# Editing a minibinder against a DUF2442 domain-containing protein

The target was a DUF2442 domain-containing protein from an unclassified Massilia.

Target sequence: MIGIFLKSAKVTSINSYGFWIQCGEEELYLPFVEFPWFEHATVPQICKVRYVSSTRLYWPDLDLDFTLESLRNPVASPNSTFHYDC

Starting binder: SNKELIEELLKEIEESLKELEDRIEEIIKKYPKAKERLEKIRKVIRRVMRALEEIADKEEDGDLEELIQLLQVLESMVERYKRWLDQIVEENQ

Folding the sequences together gives this model.
């Protein structure tokens, strides 16, 4: 019952330039200019997100996997398991 | 006005991104071992600069308040990248 992954990830709003995501108690803004994989995604695709570990989020309909560190600093994080094409 | 604030933020961010790009080139020359990491940052910087040029050219798109929020987030991004460059230099001296 008490699981390792009690955290939740929820997209809280989407606007013309990006979207807000709540990761536990932290809220992050992900601008499309830094995360182009979401730029042409649909609202259902962006909103369907879950933890796959305590430090990693996954968007199954987009097949995108990001560490929380890569969401905060997508280029400068040396521990990212996802390398986006820029 | 919101338009004046947007123009000021765009100018400041673009200037800061160009300075970061120049600084990256200087660091790569001095510390070639950091080239792979720095090229990743440079690619993001160039993509952001191109996107900002498109925003500036159109001016008529979107909610101006949302654009101001984006530009303020990008100011924070610039400050993070400056600190990352400082750390890379310190690691290599």
């Amino acid at each position: 019952m008490i699981g390792i992954f009690l955290k939740s990830a929820k997209v809280t709003s989407i606007n013309s330039y990006g979207f807000w995501i709540q990761c536990g108690e932290e809220e992050l803004y992900l601008p499309f200019v830094e995360f182009p994989w979401f730029e042409h995604a649909t609202v259902p695709q962006i909103c369907k997100v879950r933890y796959v570990s305590s430090t990693r989020l996954y968007w199954p309909d987009l097949d995108l996997d990001f560490t929380l560190e890569s969401l905060r600093n997508p280029v400068a994080s040396p521990n990212s398991t996802f390398h986006y094409d820029c | 006005s919101n338009k004046e604030l947007i123009e000021e933020l765009l100018k400041e961010i673009e200037e800061s991104l160009k300075e970061l790009e120049d600084r990256i080139e200087e660091i790569i020359k001095k510390y070639p071992k950091a080239k792979e990491r720095l090229e990743k940052i440079r690619k993001v910087i160039r993509r952001v600069m191109r996107a900002l040029e498109e925003i500036a050219d159109k001016e008529e798109d979107g909610d101006l308040e949302e654009l101001i929020q984006l530009l303020q987030v990008l100011e924070s991004m610039v400050e993070r990248y400056k600190r990352w460059l400082d750390q890379i230099v310190e690691e290599n001296q």

All structures and effects described here were predicted by computation and may not reflect real binding.

## Arg47Leu

Introducing Arg47Leu into the binder was predicted to weaken binding greatly. Arg47, on binder helix 2, had hydrogen-bonded to the backbone of target Val33 and lain against target Pro36. With leucine, no reliable complex emerged. This shorter, nonpolar side chain cannot donate a hydrogen bond, which may explain the loss.

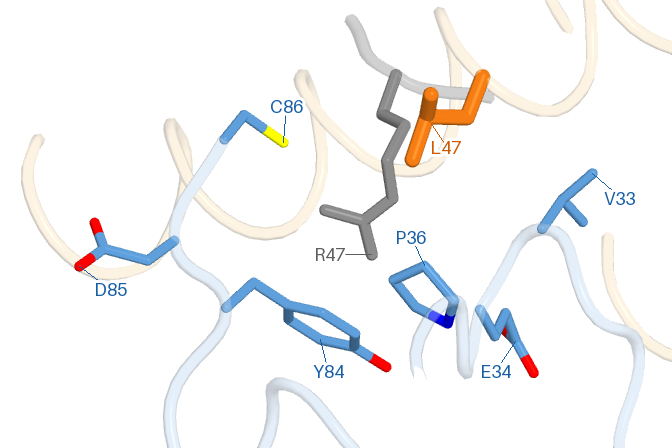
Arg47Leu near target Val33, Glu34 and Pro36, with the old side chain gray, the new one orange and target residues blue. Here and below, any dashes link polar atoms that lie close in one sampled model; a bond that most other predictions lack is treated as absent in the text.

## Trp84Leu

The computed consequence of Trp84Leu was essentially nil. On binder helix 3, tryptophan had rested on target Ala76, whereas leucine touched both Val75 and Ala76. Binder Gln69 also gained a hydrogen bond to target Asn15. The small hydrophobic patch apparently did not require a large ring.

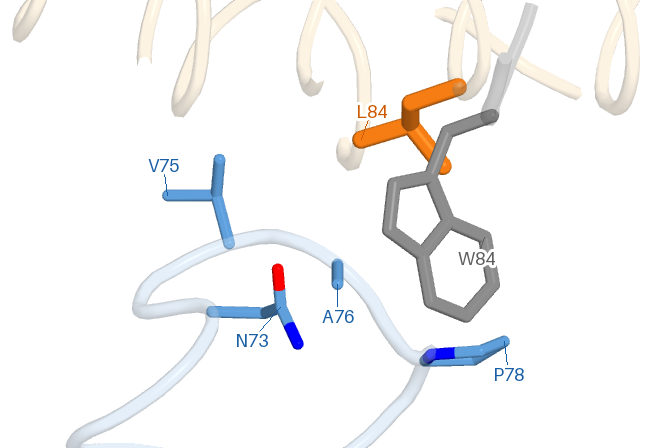
Trp84Leu beside target Val75 and Ala76.

## Ile41Leu

With Ile41Leu in place, the modeled binder outperformed the parent sequence. Both side chains packed against target Val75 from helix 2, so the contacts did not explain the gain. Leucine generally suits helices better than isoleucine, which may have helped. The edit was carried forward.

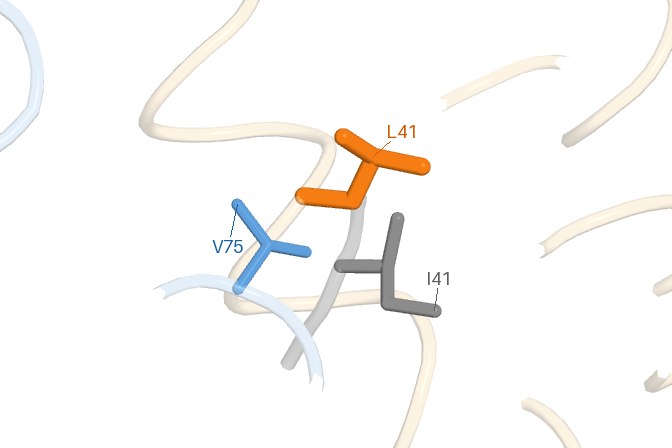
Ile41Leu next to target Val75.

## Val44Arg

The modeled complex suggested that Val44Arg loosened binding. Valine on helix 2 had sat against target Val75, but arginine only grazed Pro74 and Val75. A long, charged side chain was probably a poor partner for these nonpolar residues.

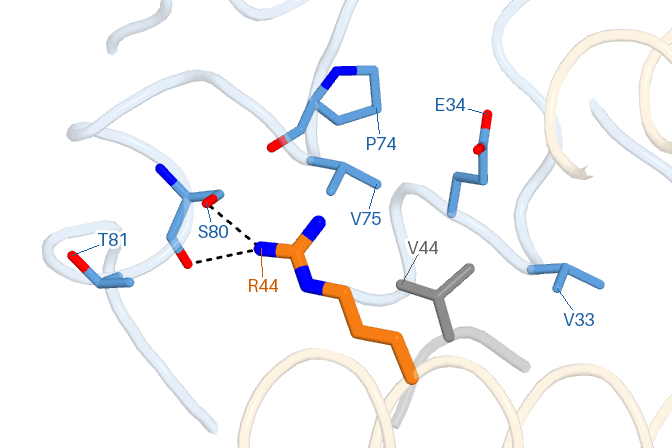
Val44Arg near target Glu34, Pro74 and Val75.

## Val73Pro

The Val73Pro variant lost predicted affinity. Proline retained valine's contact with target Tyr29, and binder Met77 gained one with target Pro31, so the cause may have lain in the backbone. Proline lacks the amide hydrogen needed for helical hydrogen bonding and could have strained helix 3.

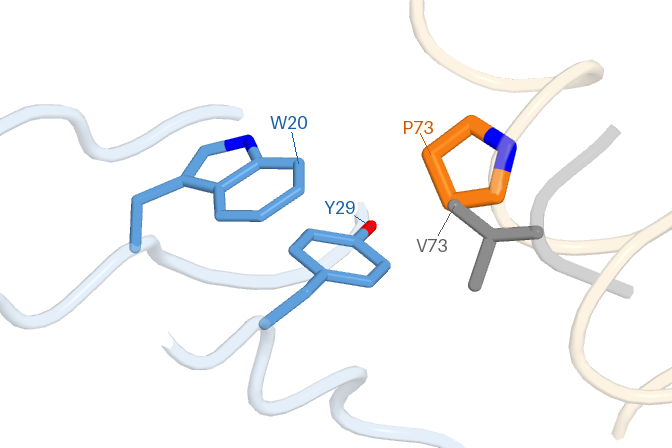
Val73Pro beside target Trp20 and Tyr29.

## Ala51His/Leu74Pro

When Ala51His/Leu74Pro was introduced, predicted binding weakened. Both original residues had only brushed target Val33. His51 now met target Tyr17 and Val33, while binder Pro74 had no consistent partner.

The binder also shifted. Its Tyr81 and Trp84 gained contact with target Pro74, but its Val44 and Tyr81 left target Val75, and its Glu66 left target Asn15. Proline in helix 3 was again a plausible cause, though the histidine may have contributed.

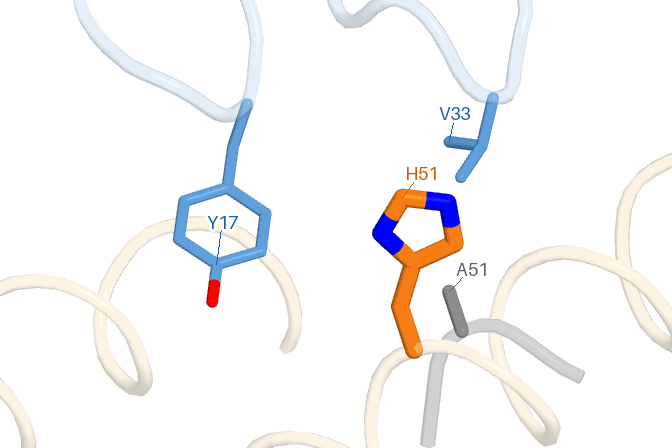
Ala51His near target Tyr17 and Val33.

## Met77Arg/Arg80Tyr

Met77Arg/Arg80Tyr made no appreciable difference to computed complex formation. In the parent sequence, Met77 had packed against target Glu34, and Arg80 had formed a salt bridge with it. Arg77 took over that bridge, touched target Pro74 and hydrogen-bonded to the backbone of target Arg72. Tyr80 met target Asn73 through packing and a hydrogen bond. Moving the positive charge one turn along helix 3 may have preserved what mattered.

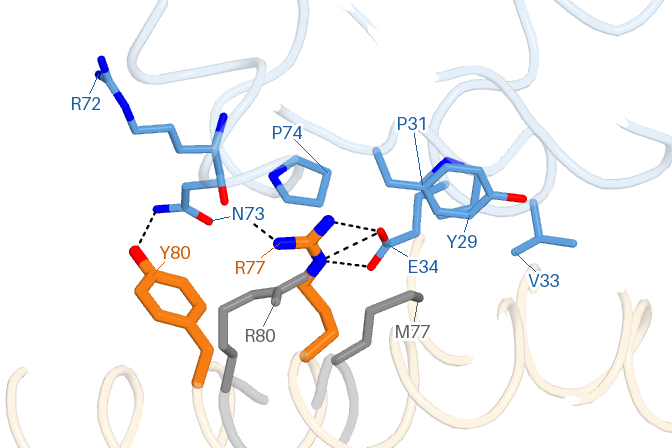
Met77Arg/Arg80Tyr near target Glu34, Arg72, Asn73 and Pro74.

## Lys18Arg

With Lys18Arg, the binder appeared to match the parent sequence in predicted binding. Neither side chain reached the target consistently from helix 1, and the edit conserved the charge.

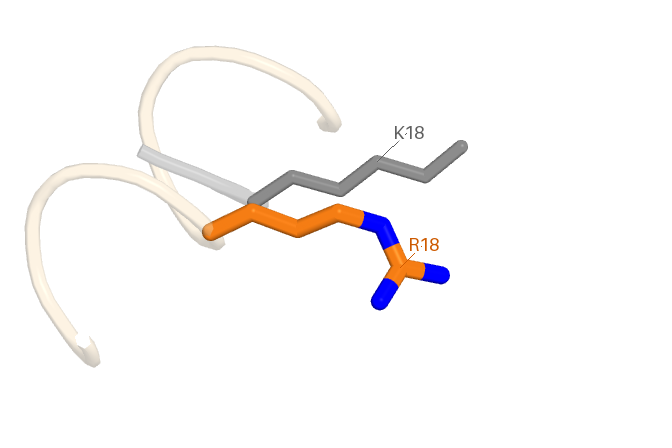
Lys18Arg, with no target residue close enough to draw.

## Glu66Arg

Modeling suggested that Glu66Arg loosened binding. Glutamate on helix 3 had lain against target Asn15, whereas the arginine variant could not be placed with confidence. The reversed charge or the extra length may have been responsible.

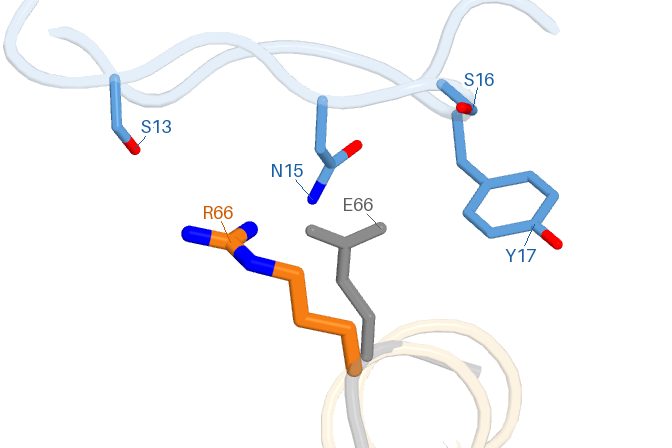
Glu66Arg laid onto the parent sequence's pose, near target Asn15, Ser16 and Tyr17.

## Lys40Phe/Val73Ile

The Lys40Phe/Val73Ile variant gained a great deal of predicted affinity. Lys40, on helix 2, had hydrogen-bonded to the backbone of target Pro74. Phenylalanine instead nestled against target Pro74, Val75 and Tyr84. Ile73 kept valine's contact with target Tyr29 and also reached Trp20.

Elsewhere, binder Val44 moved from target Val75 to Glu34, Met77 gained target Pro31, and Glu66 lost target Asn15. Covering more nonpolar surface probably outweighed the lost hydrogen bond, although neither edit was tested alone. Both joined the parent sequence.

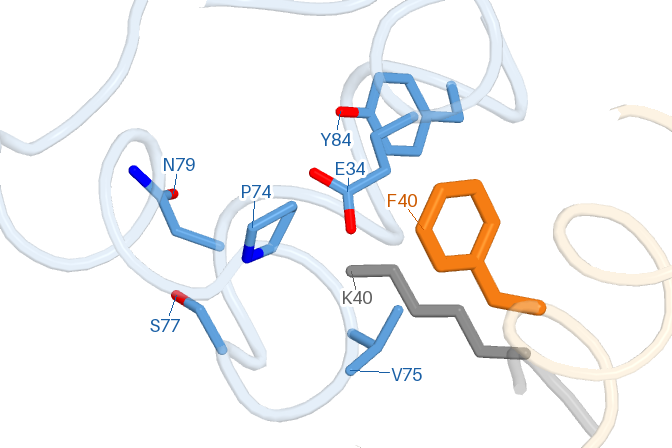
Lys40Phe beside target Pro74, Val75 and Tyr84.

## Ile55Met/Tyr81Val

Adding Ile55Met/Tyr81Val was predicted to weaken binding severely, and no dependable pose remained. Binder Ile55 had only skimmed target Tyr17, but Tyr81, on helix 3, had hydrogen-bonded to target Glu34 and packed against Val75. Valine lacks both the hydroxyl and the reach of tyrosine, making that edit the likelier cause.

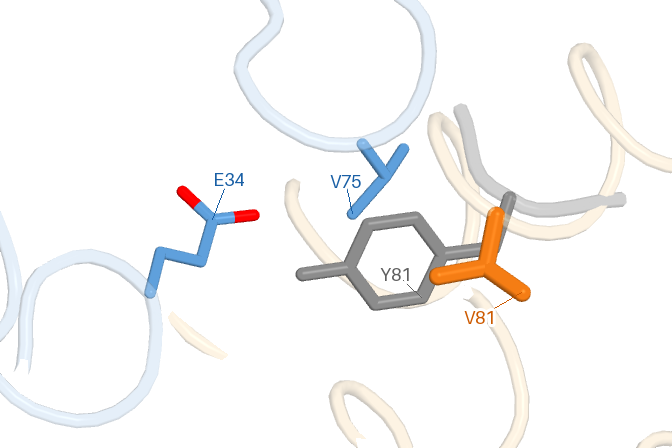
Tyr81Val laid onto the parent sequence's pose, near target Glu34 and Val75.

## Leu41Phe/Tyr81Ser

The computed consequence of Leu41Phe/Tyr81Ser was a large loss, again without a credible complex. Both original residues had contacted target Val75. Serine has a hydroxyl but was probably too short to reach target Glu34, and the bulkier Phe41 may have added crowding.

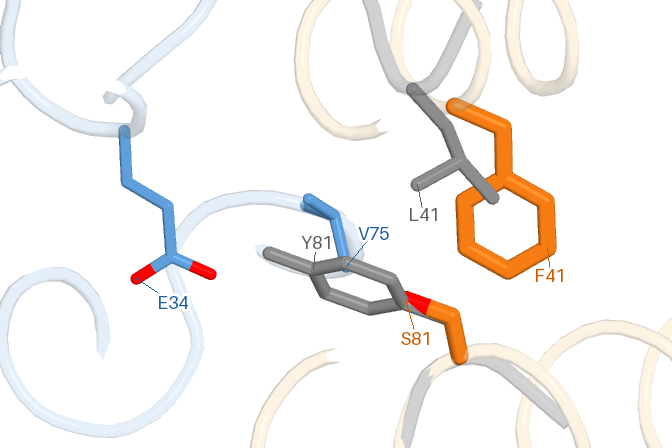
Leu41Phe/Tyr81Ser laid onto the parent sequence's pose, near target Glu34 and Val75.

## Val48Ile/Leu74Ile

Carrying Val48Ile/Leu74Ile, the modeled binder roughly equaled the parent sequence. Ile48, on helix 2, packed against target Val33 as valine had, while Ile74 lost leucine's marginal contact with it. These conservative hydrophobic edits seemed to be tolerated together.

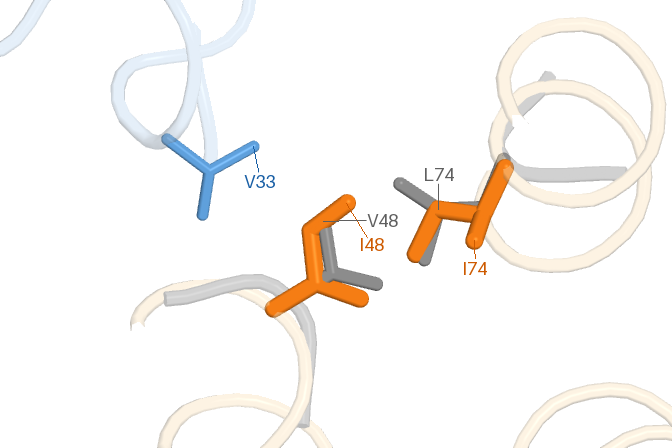
Val48Ile/Leu74Ile near target Val33.

## Leu67Phe/Tyr81Leu

The model suggested that Leu67Phe/Tyr81Leu loosened binding greatly, and it offered no trustworthy pose. Binder Leu67 had rested on target Tyr17, where a ring might have fitted poorly. Leu81 supplied hydrophobic bulk but could not hydrogen-bond to target Glu34. The recurring losses on replacing Tyr81 pointed to its importance, although a second edit always accompanied the replacement.

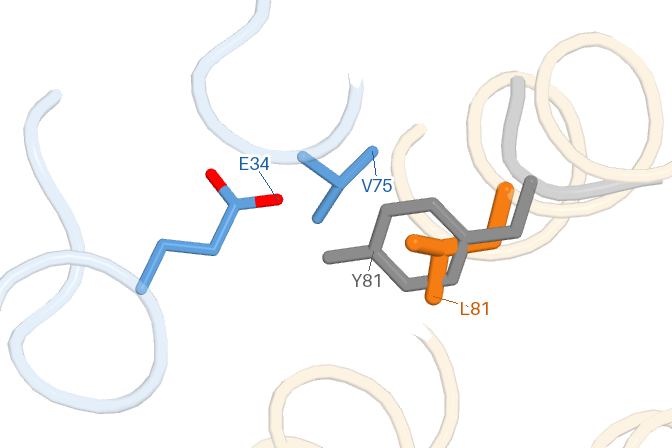
Tyr81Leu laid onto the parent sequence's pose, near target Glu34 and Val75.

## Leu41Phe/Leu74Ile

The Leu41Phe/Leu74Ile variant lost much predicted affinity. Phe41 still packed against target Val75, and Ile74 still grazed target Val33. However, binder Phe40 lost target Pro74, Met77 lost target Pro31, and Val44 moved from target Glu34 to Val75 and Tyr84. Because Leu74Ile had been tolerated alongside Val48Ile, suspicion fell on the ring at position 41, which may have disturbed its neighbors' packing.

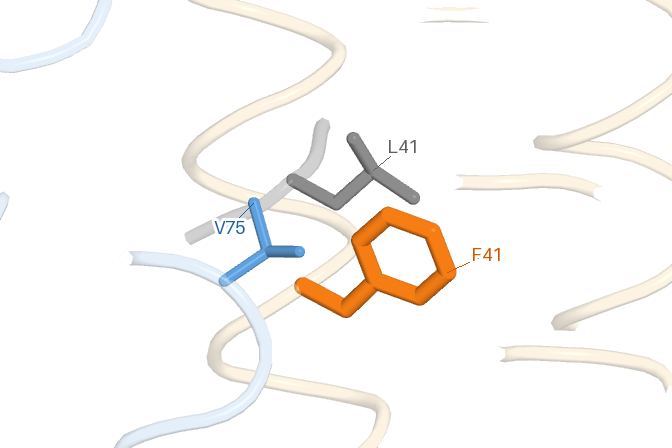
Leu41Phe next to target Val75.

## Leu70Phe/Trp84Phe

When Leu70Phe/Trp84Phe was introduced, predicted binding improved. Both helix 3 positions kept their partners, with Phe70 on target Tyr17 and Phe84 on target Val75 and Ala76. Binder Glu66 gained contacts with target Asn15 and Tyr17. Aromatic packing against Tyr17 or a neater fit at position 84 could have helped, but the two effects could not be separated. Both edits were kept.

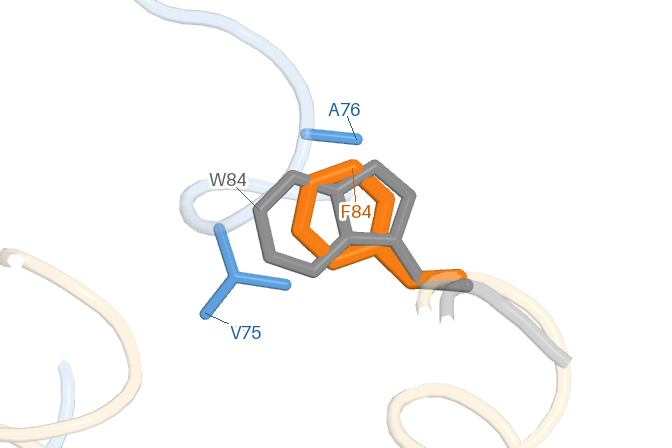
Trp84Phe beside target Val75 and Ala76.

## The resulting design

The best design overall combined Lys40Phe/Ile41Leu/Leu70Phe/Val73Ile/Trp84Phe. It had a confidently modeled interface and was predicted to bind far better than the starting binder.

Final binder: SNKELIEELLKEIEESLKELEDRIEEIIKKYPKAKERLEFLRKVIRRVMRALEEIADKEEDGDLEELIQFLQILESMVERYKRFLDQIVEENQ

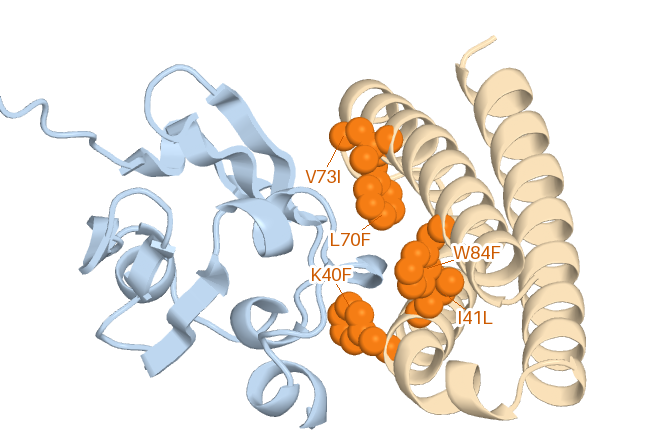
The final complex, with the target pale blue, the binder pale orange and side chains that differ from the start as orange spheres.

## What the target wants from a binder

The predictions favored nonpolar cover around target Val75, supplied by binder Phe40, Leu41 and Phe84. Phe40 also reached target Trp37, Pro74 and Tyr84. Hydrophobic side chains suited the rest of the face too, with binder Phe70 on target Tyr17, Ile73 on Tyr29, Met77 on Pro31 and Val48 on Val33.

Among polar contacts, the predictions favored binder Arg47 bonded to the backbone of target Val33, and Tyr81 bonded to target Glu34. Glu34 also paired with an arginine, which binder position 80 or, in one double edit, position 77 could supply. Binder Glu66 sat by target Asn15 and Tyr17 and hydrogen-bonded to the backbone of Ser16.

The predictions disfavored leucine at binder position 47, arginine at 44 or 66, and proline within helix 3. On the evidence of paired edits, they also argued against phenylalanine at 41 and against replacing Tyr81 with a smaller side chain.